Shaping a helical minibinder against an aldehyde-activating protein

Target, an aldehyde-activating protein or one domain of it: MKTYQGSCHCGSIRFSFTSPLIDQGLRCNCSLCKRKGAIMSSFTLAPEELTIEVTGDALSTYSFGKDIAEHNFCNQCGIYTFHSTLRKPGHYRVNLGCVDDINSAQLPFEVFDGASL

Starting binder, 94 residues: GDEGMLDEIEAEADATADEMDELEEEDPSKSSAEARFLAALGKYERLADKLDAAEKKLGKKYKRRIRRLERRLKRFRRILRRFQRRYVAWKRKQ

This is the structural model for those sequences.
């Protein structure tokens, strides 16, 4: 088990969690995910497993379609940080590009076929 | 017929509204709360799919009825998200 820390670029959104060693990520090919370009955690974090700290009102949300997912980003620097889903209430996936100890540019990943949904 | 499709969707929206009213009052700490939430979410998802299909098939002819249903779905989304926030707040205190 390892404790990971992450943030948006400007530091206004910070988060931490503990998980097994992260050796791969997840990408989705749906219309939003292809545009954001992020490699996400392949696992979800329960509400008590993710600590989030926000300076001021920096945390903004985006939702579309049936609004099942809530996409979180920093409204100061534009960085997508994490998202949640109503299908697993309060569970999050985090943007591994925001995690300090991860070189997301060299991380293996799997692709979820969200475009067929 | 076309009116029958919207009649069925409206009836399903009425049944879903009853479940949403119950969820709005639900205590998120109860053991049945998550199951009730997921059931309501499932009904919302099916209703959203049916309304999307109806909008594509019927176009502008029934736009007032379709927009009323869209407003009802928006209310359902707010109830679902409010419950989620209450549930998360409770879980973090445990």
């Amino acid at each position: 088990m390892k404790t990971y820390q992450g943030s948006c670029h400007c530091g206004s959104i910070r988060f931490s969690f503990t998980s097994p060693l992260i050796d791969q990520g997840l990408r989705c090919n749906c219309s939003l995910c292809k545009r954001k370009g992020a490699i996400m955690s392949s696992f979800t974090l329960a509400p008590e497993e993710l600590t989030i700290e926000v300076t001021g009102d920096a945390l903004s949300t985006y939702s579309f379609g049936k609004d099942i997912a809530e996409h979180n980003f920093c409204n100061q620097c534009g960085i997508y940080t994490f998202h949640s889903t109503l299908r697993k209430p309060g569970h999050y996936r985090v943007n591994l590009g925001c995690v300090d100890d991860i070189n997301s540019a060299q991380l293996p990943f799997e692709v979820f076929d969200g475009a067929s949904l | 017929g076309d009116e029958g499709m919207l009649d069925e969707i409206e009836a399903e929206a009425d049944a879903t509204a009853d479940e949403m009213d119950e969820l709005e009052e639900e205590d998120p700490s109860k053991s049945s709360a998550e199951a009730r939430f997921l059931a309501a979410l499932g009904k919302y998802e099916r209703l959203a799919d049916k309304l999307d299909a109806a909008e594509k098939k019927l176009g502008k002819k029934y736009k007032r009825r379709i927009r009323r249903l869209e407003r009802r779905l928006k209310r359902f989304r707010r109830i679902l998200r409010r419950f989620q926030r209450r549930y998360v707040a409770w879980k973090r205190k445990q």

The target site centres on two loop stretches, S63 to A69 and L86 to G90. Beside them lie the target's helical P47 and E48 and strand residues including L50, T51 and E70. The binder meets this surface with its second and third helices. Every structure and binding outcome here comes from computation, not experiment. Each mutant is built on the running best and compared with it.

1. With Q84->N and R85->K in helix 3, the binder is predicted to bind more avidly. The shorter amide at 84 still rests on target L86 and P89 and adds a hydrogen bond to the backbone of target G90. K85 lacks the arginine's salt bridge to target E70. The new hydrogen bond plausibly outweighs that loss, though neither swap is tested alone. Both are carried forward.

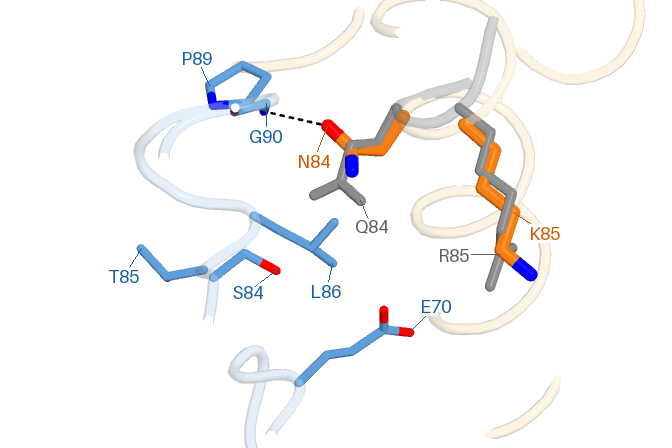
Q84->N and R85->K near target E70, L86, P89 and G90, with old side chains gray, new ones orange and target residues blue. Dashes in these pictures mark polar contacts in a single prediction; only those that persist from model to model count as bonds in the text.

2. For Y44->Q in helix 2, the predicted outcome is a large loss of affinity. The tyrosine lies against target K66 and I68 and hydrogen-bonds to the K66 backbone, whereas glutamine makes no lasting contact. Binder A48 also leaves target K66. A flexible amide apparently cannot replace a broad ring with a well-placed hydroxyl, so Y44 stays.

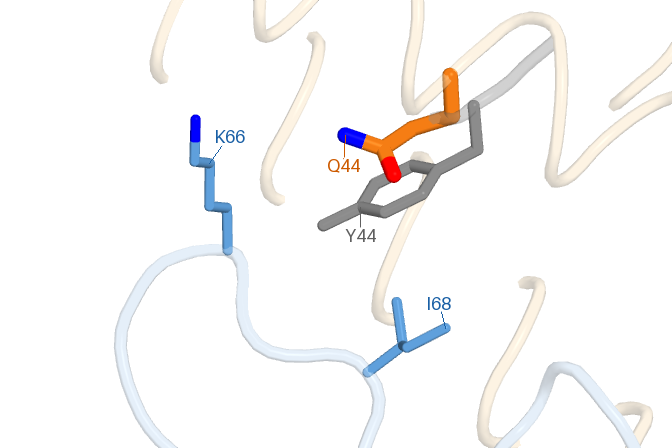
Y44->Q beside target K66 and I68.

3. Grafting N84->W onto the running best greatly loosens its predicted grip. Tryptophan spreads over target P47, L86, P89 and G90 but forfeits the G90 hydrogen bond. Binder Y87 and R92 lose their packing against target P89 and P47, respectively, suggesting that the bulky ring crowds its neighbours. N84 is retained.

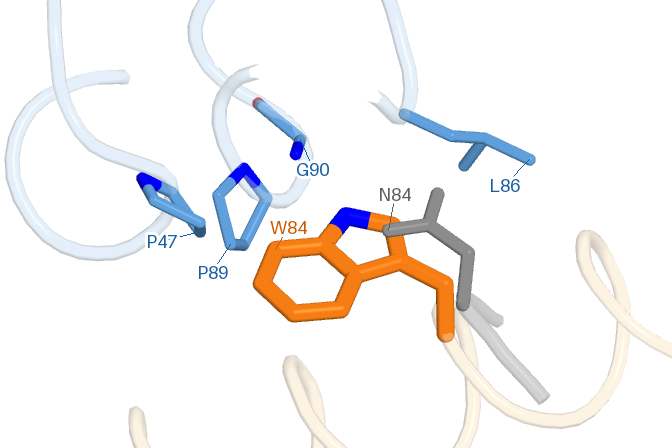
N84->W among target P47, L86, P89 and G90.

4. Against the running best, L41->M with E45->A in helix 2 is computed to be negative for binding. Methionine covers target I68, L86 and R87 just as leucine does, but alanine gives up the salt bridge to target R87. The missing charge is the likelier cost, although the pair cannot be separated. Neither swap is kept.

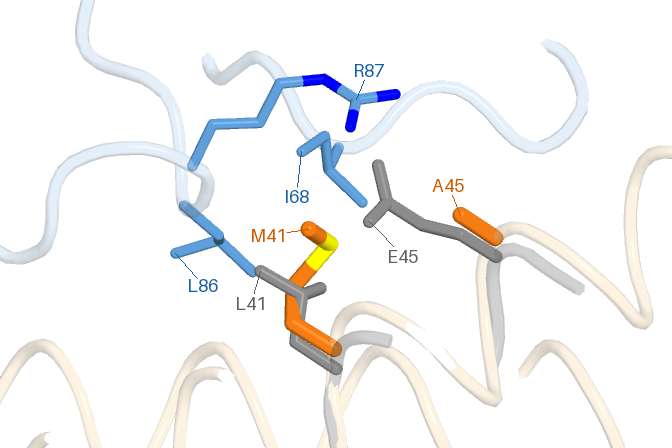
L41->M and E45->A facing target I68, L86 and R87.

5. In this binder, F37->A with L38->M reduces predicted binding. In helix 2, the phenylalanine covers target L86 and P89, while alanine only grazes P89. Position 38 meets target P89 with either side chain. Lost nonpolar cover may explain the decline, despite new contacts with target I68 from helix 3. The pair is dropped.

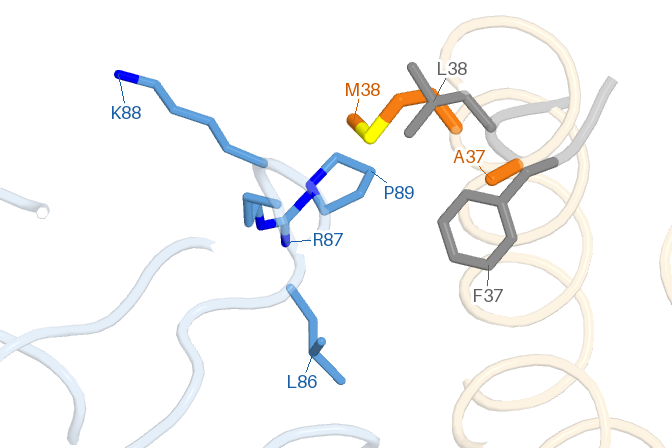
F37->A and L38->M along target L86 to P89.

6. With L41->W and L80->F, the binder is expected to bind far less avidly. W41 meets the same target residues as leucine (I68, L86 and R87), and position 80 in helix 3 remains on the fringe of target L86. Binder Y44, however, comes off target I68. The added bulk probably disturbs existing packing without finding new partners, and both leucines stay.

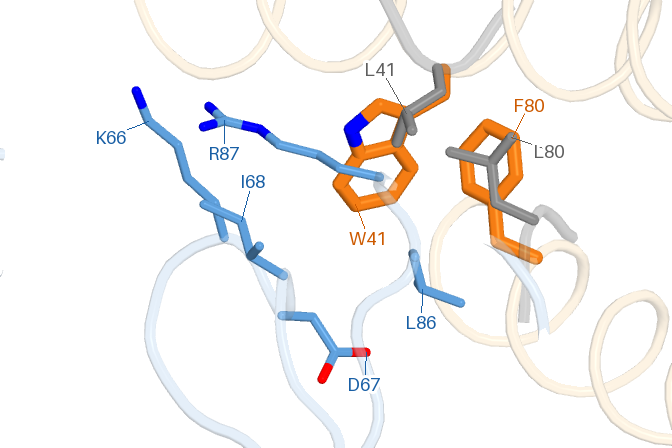
L41->W and L80->F near target K66, I68, L86 and R87.

7. For F37->G with binder E70->F, the prediction is a loss of affinity. Glycine abandons target L86 and P89 and tends to destabilize helices. In helix 3, the glutamate only brushes target K66, and phenylalanine finds no stable partner. Stripping position 37 again accompanies a decline, though losing an acid near that lysine may contribute. Both swaps are discarded.

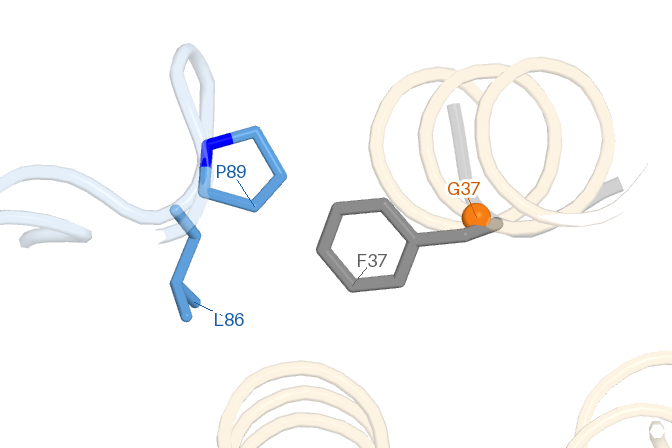
F37->G opposite target L86 and P89.

8. Grafting on A48->E in helix 2 and L73->W in helix 3 loosens the modelled grip. Both positions pack against target K66 before and after, and the new glutamate forms no salt bridge to it. The contacts do not explain the loss, although crowding around the lysine is conceivable. The running best stands.

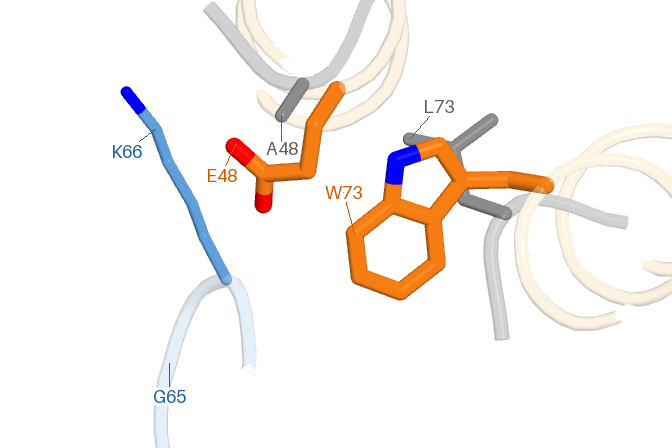
A48->E and L73->W around target G65 and K66.

9. Computed against the running best, E45->D is negative for binding. Aspartate preserves the salt bridge to target R87. Elsewhere, binder R77 and R81 gain contacts with target I68, while binder R92 slips off target P47. Perhaps the shorter acid holds its partner only by shifting the binder; aspartate also suits helices less well. E45 remains.

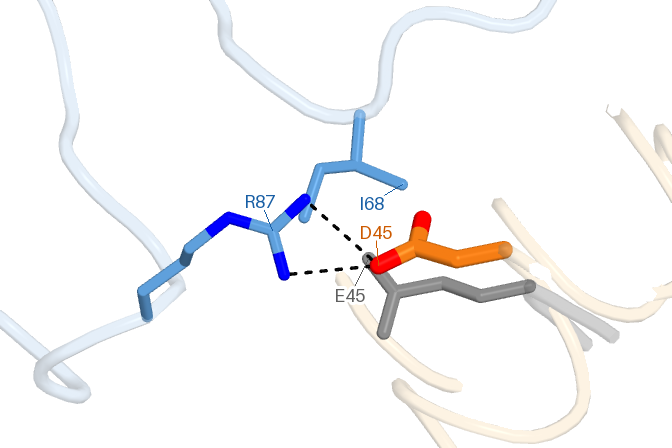
E45->D beside target I68 and R87.

10. Together, A48->D and Y87->F reduce predicted binding. D48 gains a salt bridge to target K66, and F87 in helix 3 keeps the ring contact with target P89. Yet binder Y44 loses both its hydrogen bond to the target K66 backbone and its packing on target I68. The new charge pair may come at the tyrosine's expense, and neither swap is adopted.

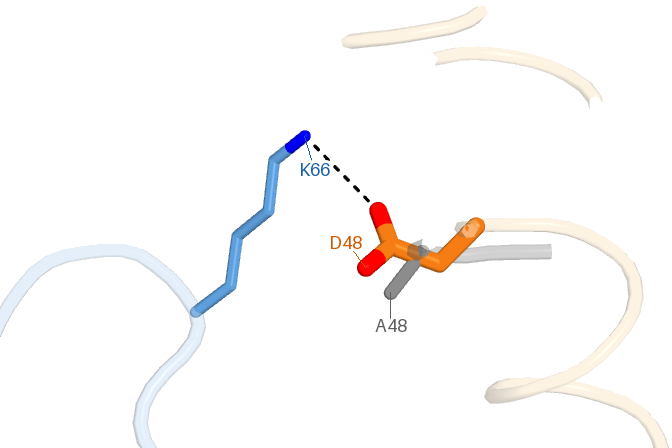
A48->D next to target K66.

11. With R81->H in helix 3, the binder is predicted to bind more avidly. Arginine forms a salt bridge to target E70 and hydrogen-bonds to the backbone of target D67 and A69. Histidine keeps only the D67 backbone bond, but hydrogen-bonds to the side chains of target D67 and E70 and packs against both, as well as target L86. A compact polar ring seems to fit here better than a long cation. H81 joins the running best.

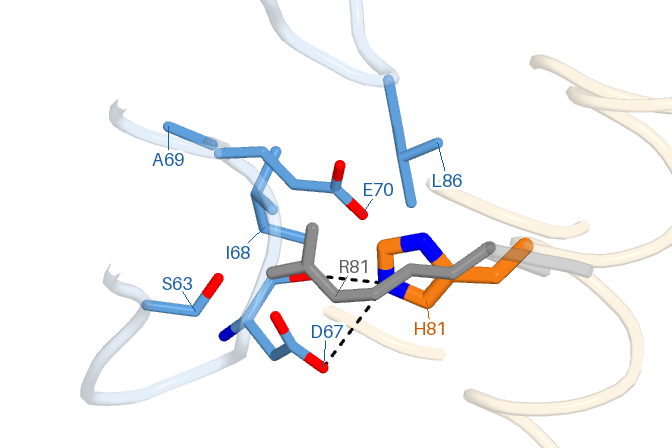
R81->H among target S63, D67, A69, E70 and L86.

12. For D52->L in helix 2 with R82->N in helix 3, the predicted outcome is essentially unchanged affinity. Neither position holds a persistent target contact before or after, which probably explains the tolerance, and the contact shifts elsewhere seem to balance. The running best is left as it is.

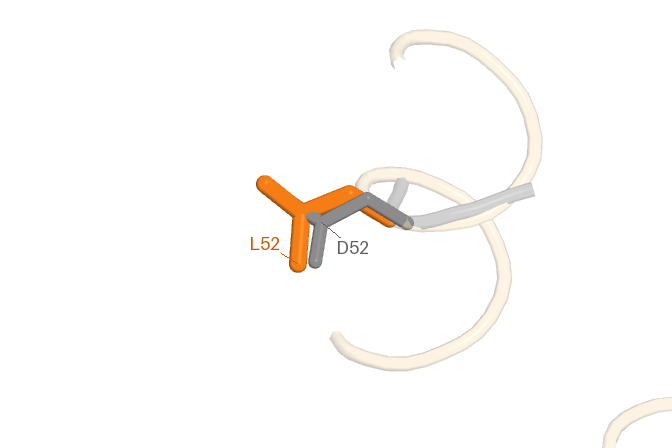
D52->L, with no target residue near enough to be drawn.

13. Grafting F37->M and L41->V onto the running best improves its predicted grip. M37 keeps target P89 but releases L86, while V41 keeps target L86 but releases R87. Along helix 2, binder E34 now reaches target P89, and binder L51 and D52 reach target K66, although binder D49 loses its salt bridge there. Slimmer side chains that remain nonpolar may let the helix settle closer. The credit belongs to the pair, and both are carried forward.

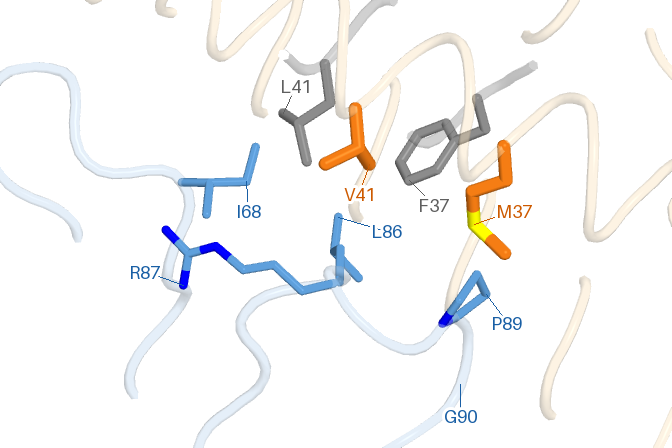
F37->M and L41->V facing target I68, L86, R87 and P89.

14. Against the running best, E45->A with K91->L is computed to be negative for binding. Leucine, near the end of helix 3, leans on target P47 as lysine does, but A45 again forfeits the salt bridge to target R87. Binder E70 also loses its bridge to target K66. A second decline with alanine points toward position 45 without isolating it. Neither swap is kept.

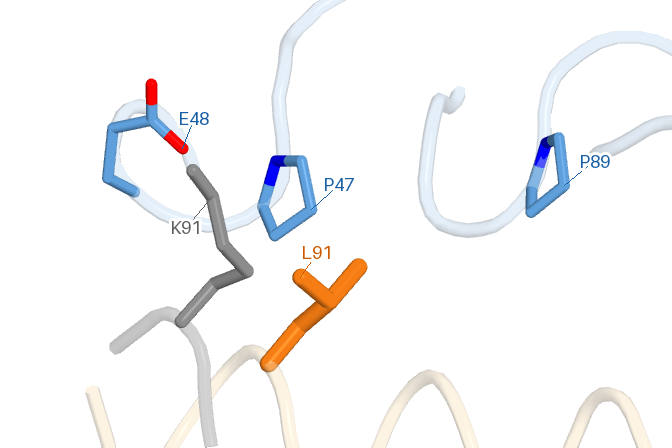
K91->L near target P47, E48 and P89.

15. In this binder, E34->L in helix 2 sharply reduces predicted binding. Both side chains touch target P89, so the local contact offers no explanation. Farther away, binder R77 loses target S63 and I68, and binder H81 loses its bond to the target I68 backbone, hinting at a shift in seating. E34 stays.

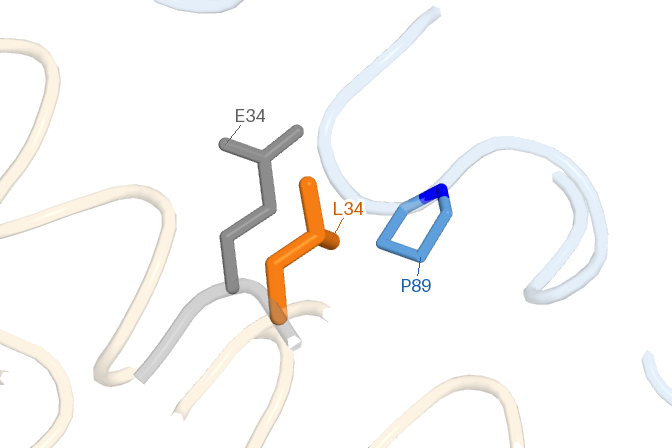
E34->L against target P89.

16. With R92->Y at the end of helix 3, the binder is expected to bind far less avidly. Arginine hydrogen-bonds to target T51 and to the backbone of target P47 and L50. Tyrosine merely lies against target P47 and E48. A ring with one hydroxyl presumably cannot match a guanidinium group that donates in several directions, so R92 is retained.

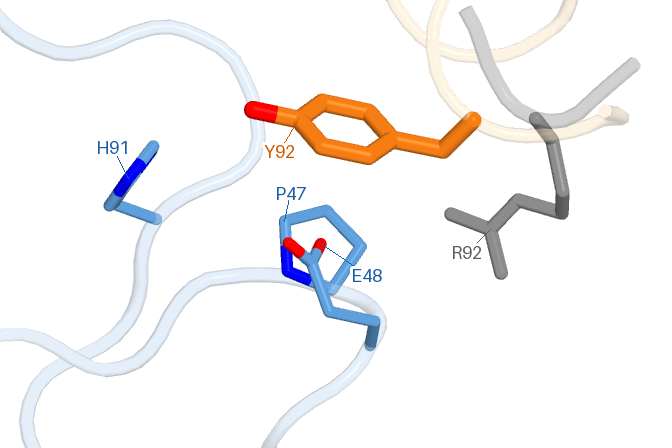
R92->Y near target P47 and E48, with the old binder laid onto the new pose.

17. For Y87->H with R92->F, the predicted outcome is a large loss of affinity. H87 keeps target P89 and G90 and adds P47. F92 touches target V54 instead of making the arginine's hydrogen bonds, and binder K91 leaves target P47. Given the previous mutant, losing R92 is the probable main cost. Both swaps are dropped.

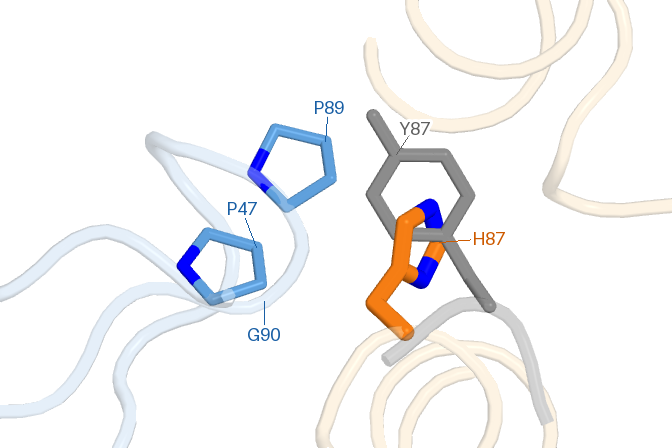
Y87->H beside target P47, P89 and G90.

The best design overall is mutant 13, carrying F37->M, L41->V, R81->H, Q84->N and R85->K. It is predicted to bind far better than the start, with a confidently modelled interface.

Final binder: GDEGMLDEIEAEADATADEMDELEEEDPSKSSAEARMLAAVGKYERLADKLDAAEKKLGKKYKRRIRRLERRLKRFRRILHRFNKRYVAWKRKQ

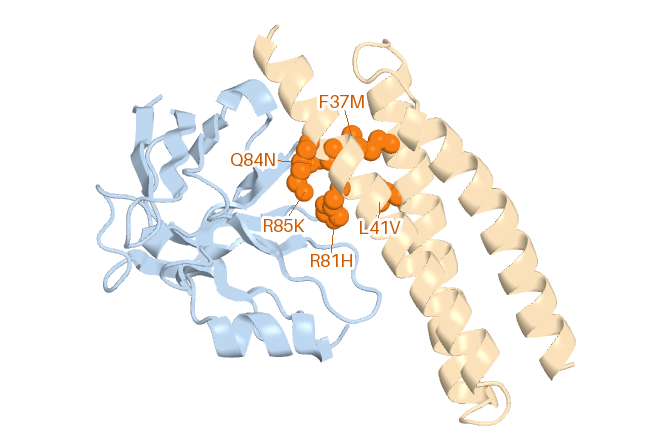
The whole final complex, with the target pale blue, the binder pale orange and side chains that differ from the start as orange spheres.

The predictions favor a binder that holds both target loops and the backbone near target P47. At target K66 and I68, they favor tyrosine at binder 44, with alanine at 48 and leucine at 73. In the final model, binder D52, E55 and E70 also pair with that lysine. Over target L86 and P89, they favor moderate nonpolar side chains, methionine at binder 37 together with valine at 41, flanked by glutamate at 34 and by glutamate at 45 for target R87. Helix 3 supplies polar fit: histidine at 81 by target I68 and E70, asparagine at 84 for the target G90 backbone, and arginine at 92 for target P47, L50 and T51.

The predictions discourage tryptophan at binder 84, aromatics at 92, glutamine at 44, leucine at 34 and a shorter acid at 45. With less certainty, because the swaps come in pairs, they also discourage stripping 37 or 45, adding bulk at 41, 73 or 80, and placing an acid at 48.